Designing an antibody Fv against a MerR-type helix-turn-helix protein

An arginine on a target helix, ringed in the starting complex by acidic light-chain residues, is the landmark of this site. Nearby, aromatic and aliphatic side chains face the heavy chain. The target is an HTH merR-type domain-containing protein from Actinomycetota, possibly a single domain of it.

Target sequence: MVEVKVADGLTVGQVAEASGVAASAVRFYGQHGLISSVRTSGNQRRFGPDAACRVKVARVSQRIGLTVAEVAAVLAELPSDPTPADWGRVHDALVAEAEARIGDLRTQLQLLSSGELLCQL

Starting Fv: VH: QVQLVQSGAEVKKPGASVKVSCKASGYTRHLGDMHWVRQAPGQGLEWMGYINPDLGLTKYNEKFKGKATMTSDTSASTAYMELSSLRSDDTAVYYCARTAGEFGLHMGYWGQGTTVTVSS VL: DIVMTQSPSTLSASVGDRVTITCKASQSIDKDLAWYQQKPGKAPKLLISDASSLQSGVPSRFSGSGSGTEFTLTISSLQPDDFATYFCQQLENFPYTFGQGTKLEIK

Computed backbone of the complex, before any changes:
């Protein structure tokens, strides 16, 4: 992978292209502080070099069903210069969260299959 | 599919305050970004700010800092906007608007508007 | 604040016409632009997000284009239901400013 270093950081478009995530989602993450960004003198948003990876983590988290607040918490576990261990810790946390949600869904399926009326569960 | 239902029209005297409510209904887990937009009679749209209770964020248009206070009651799926020290030029229709998706910026759902009239 | 300037302010047209409304931003907003339709006494309705993405349920005669500082909304064949006021809005940076509006009137 070619590392892109620019004096002012990565644009929304560059992060979107590198992550495969829509530019509107990248803007959402930047605007709400889930992914760190700064503004240039021309009021353009710029992101740090690991932004594409952080956006991918956010998208995976969203896809497993995390709320916006839960996605924010996952991203907050990553320091400003994450090591492979930092990424591994987040990976393990997401796996554990996904497994918990699978367990919850299995429980709900068992209740639905119980023969009880929906409003009595 | 989110529906936003706002509180009814208000007539107030200068110096009073008003609190407009915006209740979200339908299949929604979260209020999301709940925006407030005003439209003075015969005028265009003016963005006032938003509240996102899930993230603990509130952003105001600088023009309305100190005039507007945005709050929410997550258990009631309701956002509020209070306007203080009302003046005649606060007469407007006030809309709440929510993003179409939890992770979107675009205001895809709109309340019906609340007319606030300030007159002596 | 990013100033959004629409042109024209008023547009007279006939059913069947192609109409174009322009929105200019005082600085680059990339594609962070939405278009709204508003009829008298009604809330605005989102037509287009991200400059060109048509919202579900919006007729295909509506289209949007542009990036950076200049954007257009086009109605390819005007229908009676399309006579309304149209607003653009930038979502690049706070405050999320609207254009002043374009009133589309029957000729």
């Amino acid at each position: 992978m070619v590392e892109v270093k620019v004096a002012d950081g990565l644009t929304v478009g560059q992060v979107a292209e590198a992550s495969g995530v829509a530019a509107s989602a990248v803007r959402f993450y930047g605007q709400h502080g889930l992914i760190s960004s700064v503004r240039t003198s021309g009021n353009q948003r710029r992101f740090g070099p690991d932004a594409a990876c952080r956006v991918k983590v956010a998208r995976v988290s969203q896809r497993i069903g995390l709320t916006v607040a839960e996605v924010a918490a996952v991203l907050a576990e990553l320091p400003s210069d994450p090591t492979p261990a930092d990424w591994g810790r987040v990976h393990d946390a997401l796996v554990a969260e996904a497994e918990a949600r699978i367990g919850d869904l299995r429980t709900q399926l068992q209740l639905l299959s119980s023969g009880e009326l929906l409003c009595q569960l | 599919q989110v529906q936003l239902v706002q509180s009814g029209a208000e007539v107030k005297k200068p110096g009073a305050s008003v609190k407009v409510s915006c209740k979200a209904s339908g299949y929604t887990r979260h209020l999301g970004d709940m925006h407030w937009v005003r439209q003075a009679p015969g005028q265009g749209l003016e963005w006032m700010g938003y509240i996102n209770p899930d993230l603990g964020l509130t952003k105001y248009n600088e023009k309305f800092k100190g005039k507007a206070t945005m709050t929410s009651d997550t258990s009631a799926s309701t956002a509020y906007m209070e306007l203080s020290s009302l003046r005649s030029d606060d007469t407007a229709v006030y809309y709440c608007a929510r993003t179409a998706g939890e992770f979107g910026l675009h205001m895809g759902y709109w309340g019906q508007g609340t007319t606030v009239t300030v007159s002596s | 604040d990013i100033v959004m300037t629409q042109s024209p302010s008023t547009l007279s047209a006939s059913v069947g016409d192609r109409v174009t409304i322009t929105c200019k931003a005082s600085q680059s907003i990339d594609k962070d632009l939405a278009w709204y339709q508003q009829k008298p006494g009604k809330a605005p309705k989102l037509l287009i997000s991200d400059a060109s993405s048509l919202q579900s349920g919006v007729p295909s005669r509506f289209s949007g284009s542009g990036s950076g500082t200049e954007f257009t909304l086009t109605i390819s064949s005007l229908q009676p239901d399309d006579f309304a006021t149209y607003f653009c809005q930038q979502l690049e940076n706070f405050p999320y400013t609207f254009g002043q509006g374009t009133k589309l009137e029957i000729k």

All structures and outcomes here come from computed predictions, and no affinity is measured. Numbering is sequential along each chain. Antibody residues are marked heavy or light, and the parent is the best design so far.

1. The first design combines heavy G104S with light D32A. The glycine grazes target F28, and the aspartate forms a salt bridge with target R27. The pair is expected to enhance affinity and becomes the parent. Serine remains peripheral, while alanine still rests against R27. With other acids nearby, that bridge may be dispensable, although the contacts do not explain the gain.

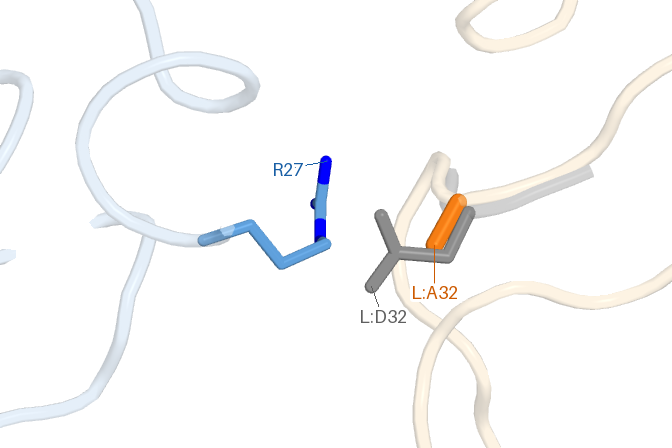
Light D32A beside target R27, with the old side chain gray, the new one orange and target residues blue. Dashes in these pictures mark polar contacts in a single prediction; the discussion ignores those that don't recur across predictions.

2. Heavy Y50F/S104I changes residues that only brush target H32 and F28, respectively. Predicted affinity is about the same, so the parent stays. Phenylalanine settles against H32, but isoleucine hardly reaches F28, suggesting that its extra bulk finds little use.

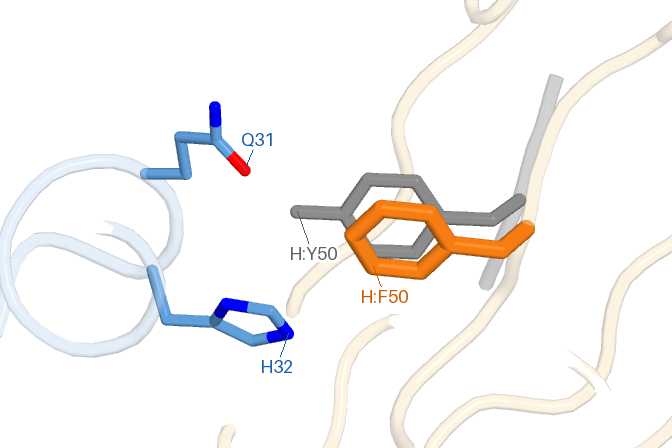
Heavy Y50F with target Q31 and H32.

3. Heavy D33T and light N93L replace hydrogen-bonding residues: the aspartate bonds to target H32, the asparagine to target R39 and N43. By the model, this design is less likely to bind. Threonine scarcely meets H32, and leucine touches its partners without bonding. Losing these polar interactions probably accounts for the decline.

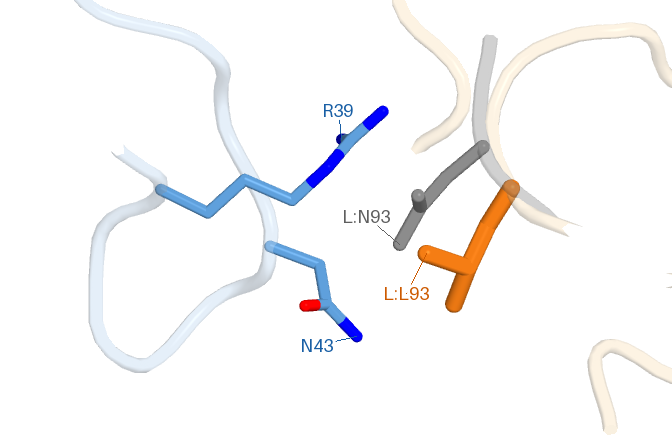
Light N93L with target R39 and N43.

4. Heavy L57D accompanies light N93D/F94P. The leucine contacts target H32, the asparagine bonds to target R39 and N43, and the phenylalanine lies against target Q31. Enhanced affinity is expected, and all three substitutions carry forward. Heavy D57 hydrogen-bonds to H32, light D93 keeps the N43 bond and forms a salt bridge with R39, and light P94 retains Q31. Heavy Y50 also gains a bond to Q31. Better polar pairing plausibly outweighs contacts lost by heavy L55 and E102.

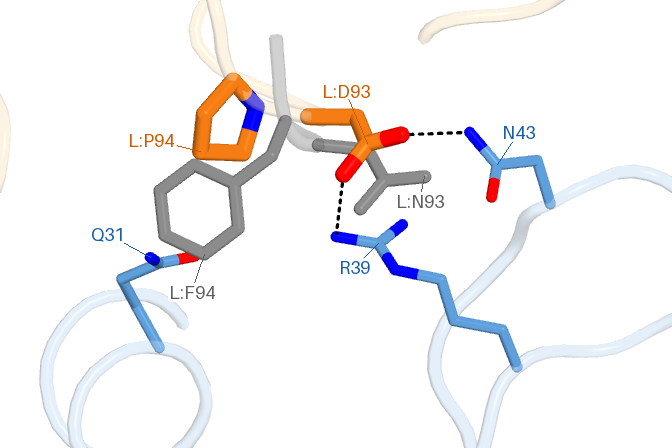
Light N93D/F94P with target Q31, R39 and N43.

5. Next come heavy S104G and light D93R, where serine contacts target S24 and aspartate pairs with target R39. These substitutions are expected to reduce affinity. Glycine makes only glancing contacts, and arginine brings positive charge close to R39. Exchanging attraction for repulsion is a likely cost.

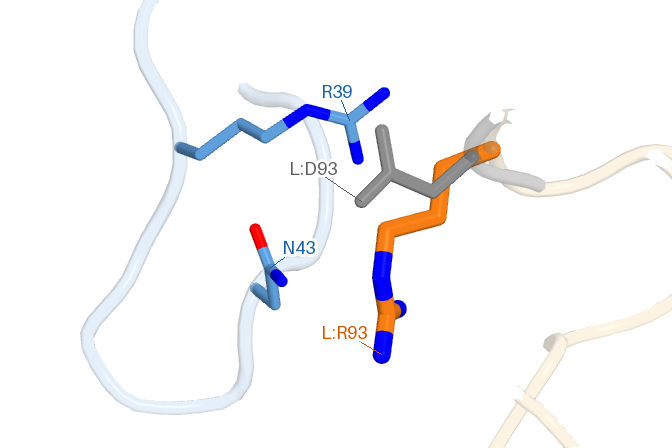
Light D93R with target R39 and N43.

6. Heavy G32W replaces a glycine skimming target F28, while light D93S replaces the acid engaging target R39 and N43. Binding becomes less likely, by the model. Tryptophan finds no stable partner, and serine keeps only the N43 bond, suggesting that this bond cannot stand in for the salt bridge.

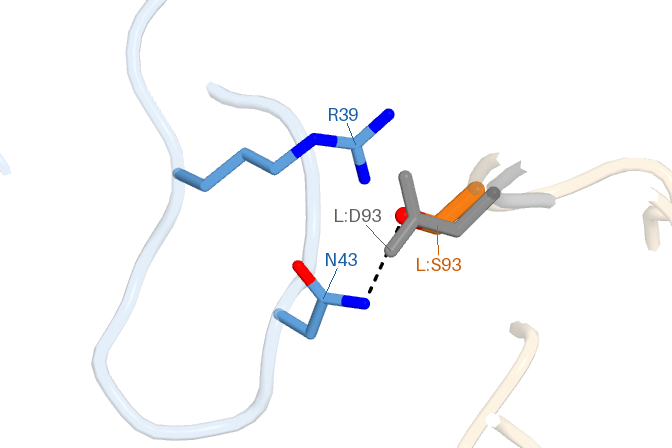
Light D93S with target R39 and N43.

7. Light E92P/Y96W alters CDR-L3. The glutamate forms salt bridges with target R27 and R39 and bonds to R39 through its backbone; the tyrosine bonds to target Q31. A large reduction in affinity is expected. Proline and tryptophan merely touch R27 and Q31, and light D30 also loses its bridge to R27. Packing apparently cannot replace this polar network.

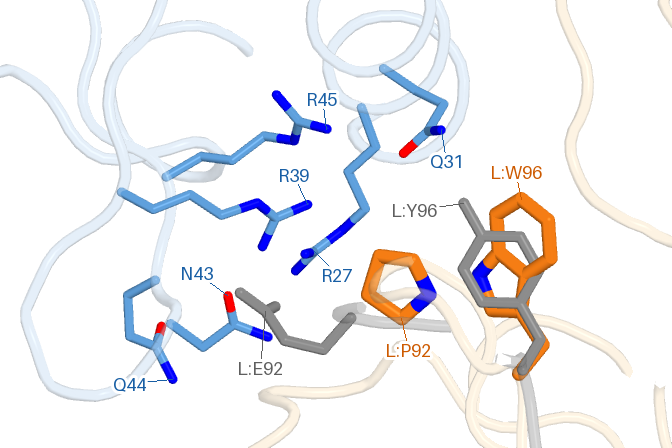
Light E92P/Y96W with target R27, Q31, R39 and neighbors.

8. Heavy Y50L is paired with light S28G. The tyrosine bonds to target Q31 and lies against Q31 and H32, while the serine's backbone bonds to target Q44. The model makes this design less likely to bind. Both bonds disappear, as does the contact of light P94 with Q31. Leucine lacks tyrosine's reach and hydroxyl, and glycine may loosen CDR-L1.

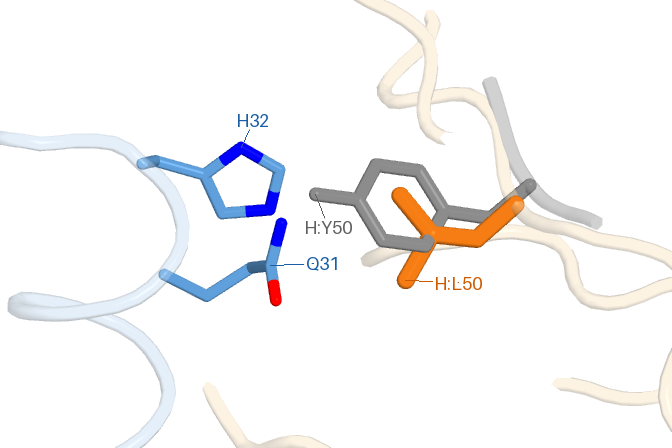
Heavy Y50L with target Q31 and H32.

9. Heavy Y50S joins light D30H/P94G. The tyrosine and proline both meet target Q31, and the aspartate pairs with target R27. Together they are expected to reduce affinity sharply. The new residues make faint contacts at most, and heavy F103 and L105 lose some packing. Stripping support from both Q31 and R27 may unsettle CDR-H3 as well.

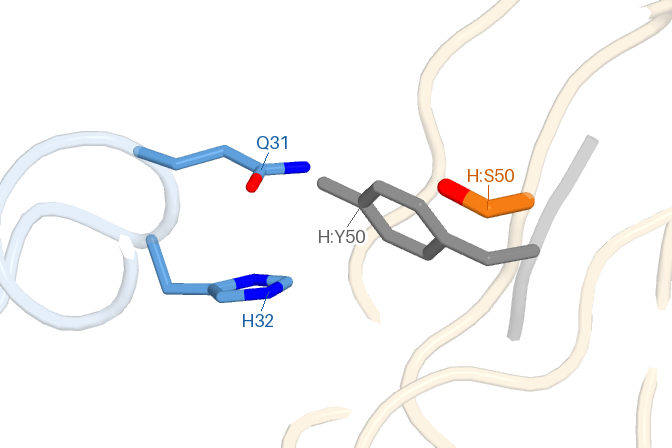
Heavy Y50S with target Q31 and H32.

10. Heavy D33E/M34I alters CDR-H1, where aspartate touches target F28 and bonds to target H32, and methionine has no lasting target contact. This design is more likely to bind, by the model, and becomes the parent. Glutamate keeps the H32 bond, and isoleucine stays off the interface. Heavy L55, E102 and L105 gain contacts with target F28, V68 and Q31, respectively, so the benefit may be indirect.

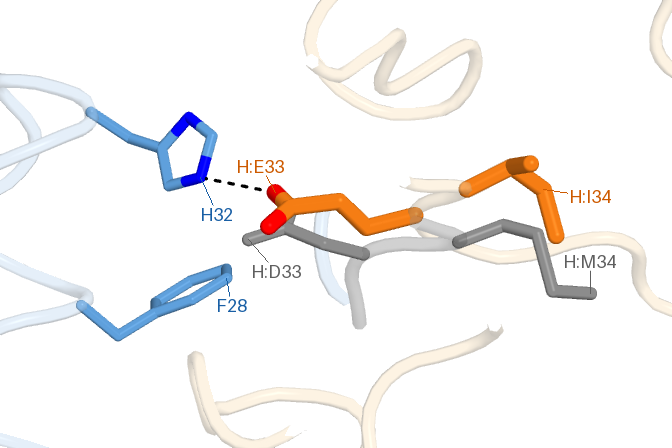
Heavy D33E/M34I with target F28 and H32.

11. Heavy L55I/L105R comes with light D93T. Heavy L55 contacts target F28, H32 and V68; heavy L105 contacts target R27, F28 and Q31; the aspartate pairs with target R39. By the model, binding is far less likely. No reliable arrangement of the complex emerges, so new contacts cannot be read. Adding positive charge and removing an acid near target arginines is one possible cause.

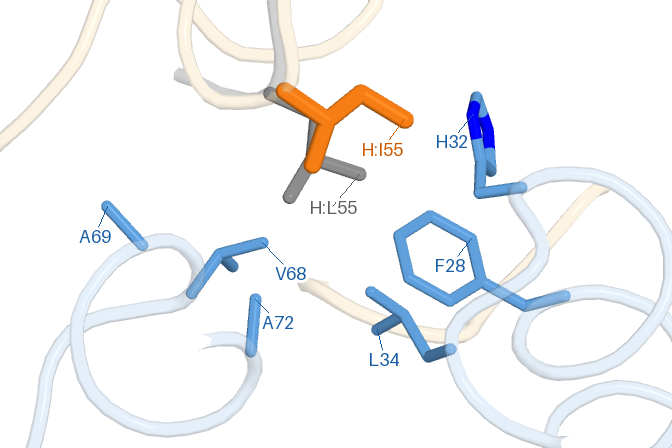
Heavy L55I, overlaid on the parent's pose, with target F28, H32, V68 and neighbors.

12. Heavy F103W/L105R is combined with light A32D. The phenylalanine nests among target F28, Y29, Q62, V68 and V71, while the leucine and alanine both touch target R27. Expected affinity falls steeply. Tryptophan keeps the same partners and aspartate restores a salt bridge, but heavy R105 sits close to R27, and heavy Y50 loses target Q31. Repulsion is a plausible cause, though no design isolates it.

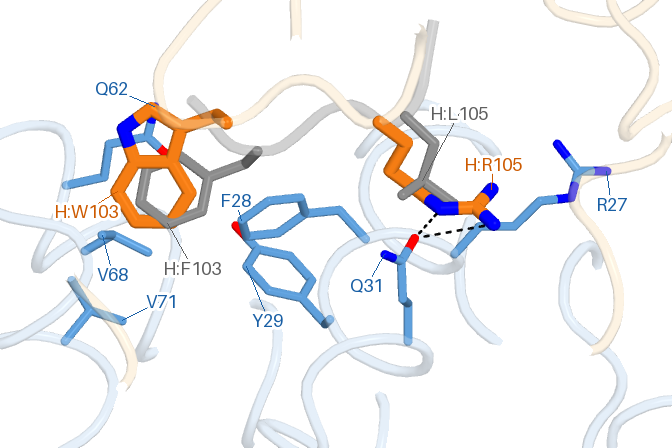
Heavy F103W/L105R with target R27, F28, Y29, Q31 and neighbors.

13. Light K31D/A32Q changes a lysine that grazes target R27 and an alanine that rests against it. The pair is expected to reduce affinity. Aspartate adds a salt bridge and glutamine keeps the contact, yet heavy L105 loses R27 and light S28 loses its bond to target Q44. Crowding around the arginine may outweigh the added attraction.

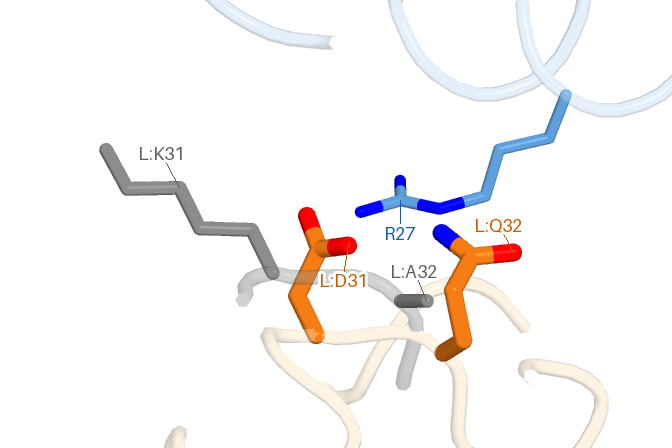
Light K31D/A32Q with target R27.

14. Heavy F103I replaces the ring nested beside target Y29, and light D50W replaces an acid that bonds to target S24 and pairs with R27. The result is much less likely to bind, by the model. Isoleucine gains target A25 but misses V71, and tryptophan contacts target A23 and R27 without the polar bonds. Either loss could matter.

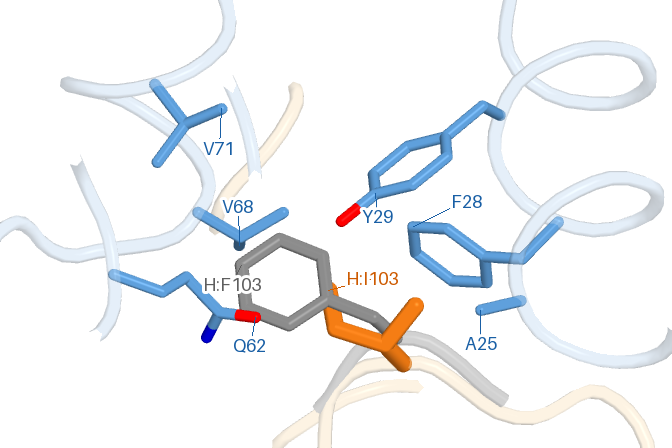
Heavy F103I with target A25, F28, Y29, Q62, V68 and V71.

15. Heavy E33D/F103E changes the glutamate bonded to target H32 and the same nested ring. Reduced affinity is expected. Heavy D33 keeps the bond, while heavy E103 bonds to target Y29 but gives up F28, V68 and V71. A carboxylate probably suits this largely hydrophobic patch poorly.

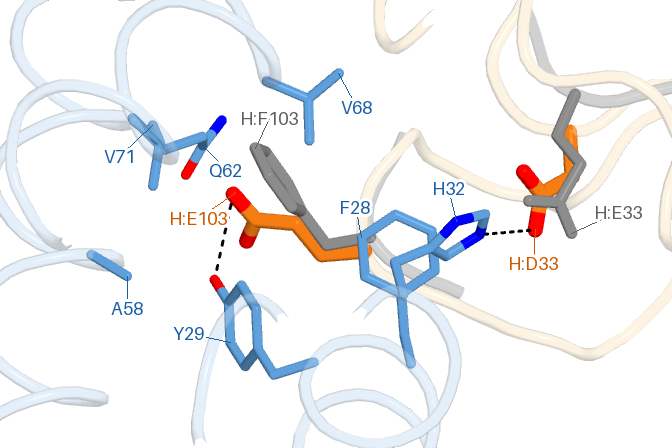
Heavy E33D/F103E with target F28, Y29, H32, V68 and neighbors.

16. Heavy N52S and light Y96L replace an asparagine lying against target H32 and a tyrosine bonded to target Q31. This design is less likely to bind, by the model. Serine hardly reaches H32 and leucine has no consistent partner, so both may be too short, and leucine cannot supply the hydrogen bond.

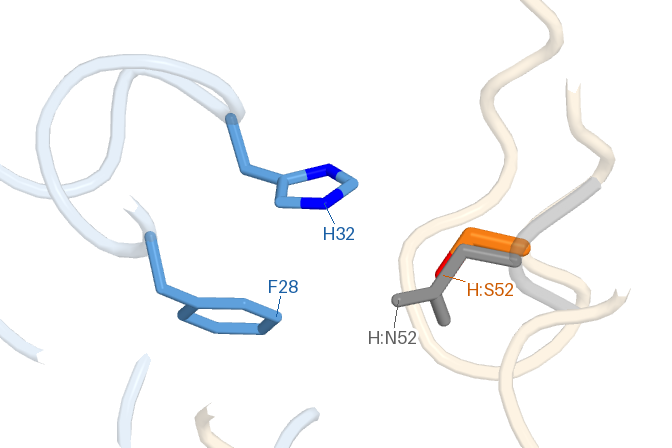
Heavy N52S with target F28 and H32.

The best design overall is design 10, carrying heavy D33E/M34I/L57D/G104S and light D32A/N93D/F94P. By the model it is far more likely to bind than the starting Fv, although its interface is predicted with only moderate confidence.

Final Fv: VH: QVQLVQSGAEVKKPGASVKVSCKASGYTRHLGEIHWVRQAPGQGLEWMGYINPDLGDTKYNEKFKGKATMTSDTSASTAYMELSSLRSDDTAVYYCARTAGEFSLHMGYWGQGTTVTVSS VL: DIVMTQSPSTLSASVGDRVTITCKASQSIDKALAWYQQKPGKAPKLLISDASSLQSGVPSRFSGSGSGTEFTLTISSLQPDDFATYFCQQLEDPPYTFGQGTKLEIK

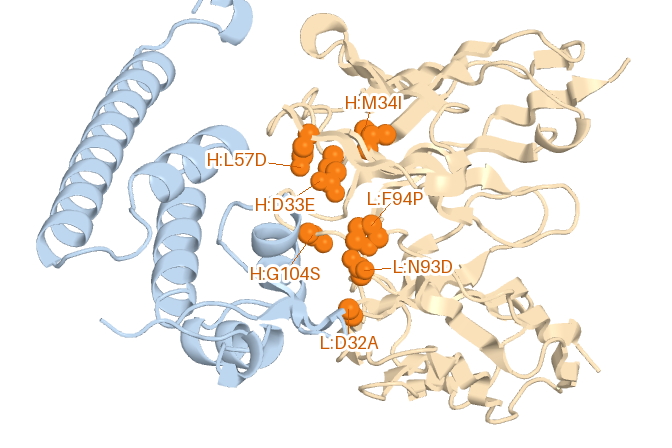
The final complex, with the target pale blue, the binder pale orange and side chains that differ from the start as orange spheres.

Because substitutions always come in groups here, preferences at single positions remain inferences. The predictions favor acids at light 30, 50, 92 and 93 facing target R27 and R39, with a small alanine at light 32. Around target F28 and V68, they favor phenylalanine at heavy 103, flanked by leucines at heavy 55 and 105. Target Q31 and H32 appear best served by hydrogen-bonding partners: tyrosines at heavy 50 and light 96, and acids at heavy 33 and 57. The predictions disfavor positive charge beside the target arginines, shortening those tyrosines, an acid in the hydrophobic patch, and extra bulk next to target R27, even when it comes with another salt bridge.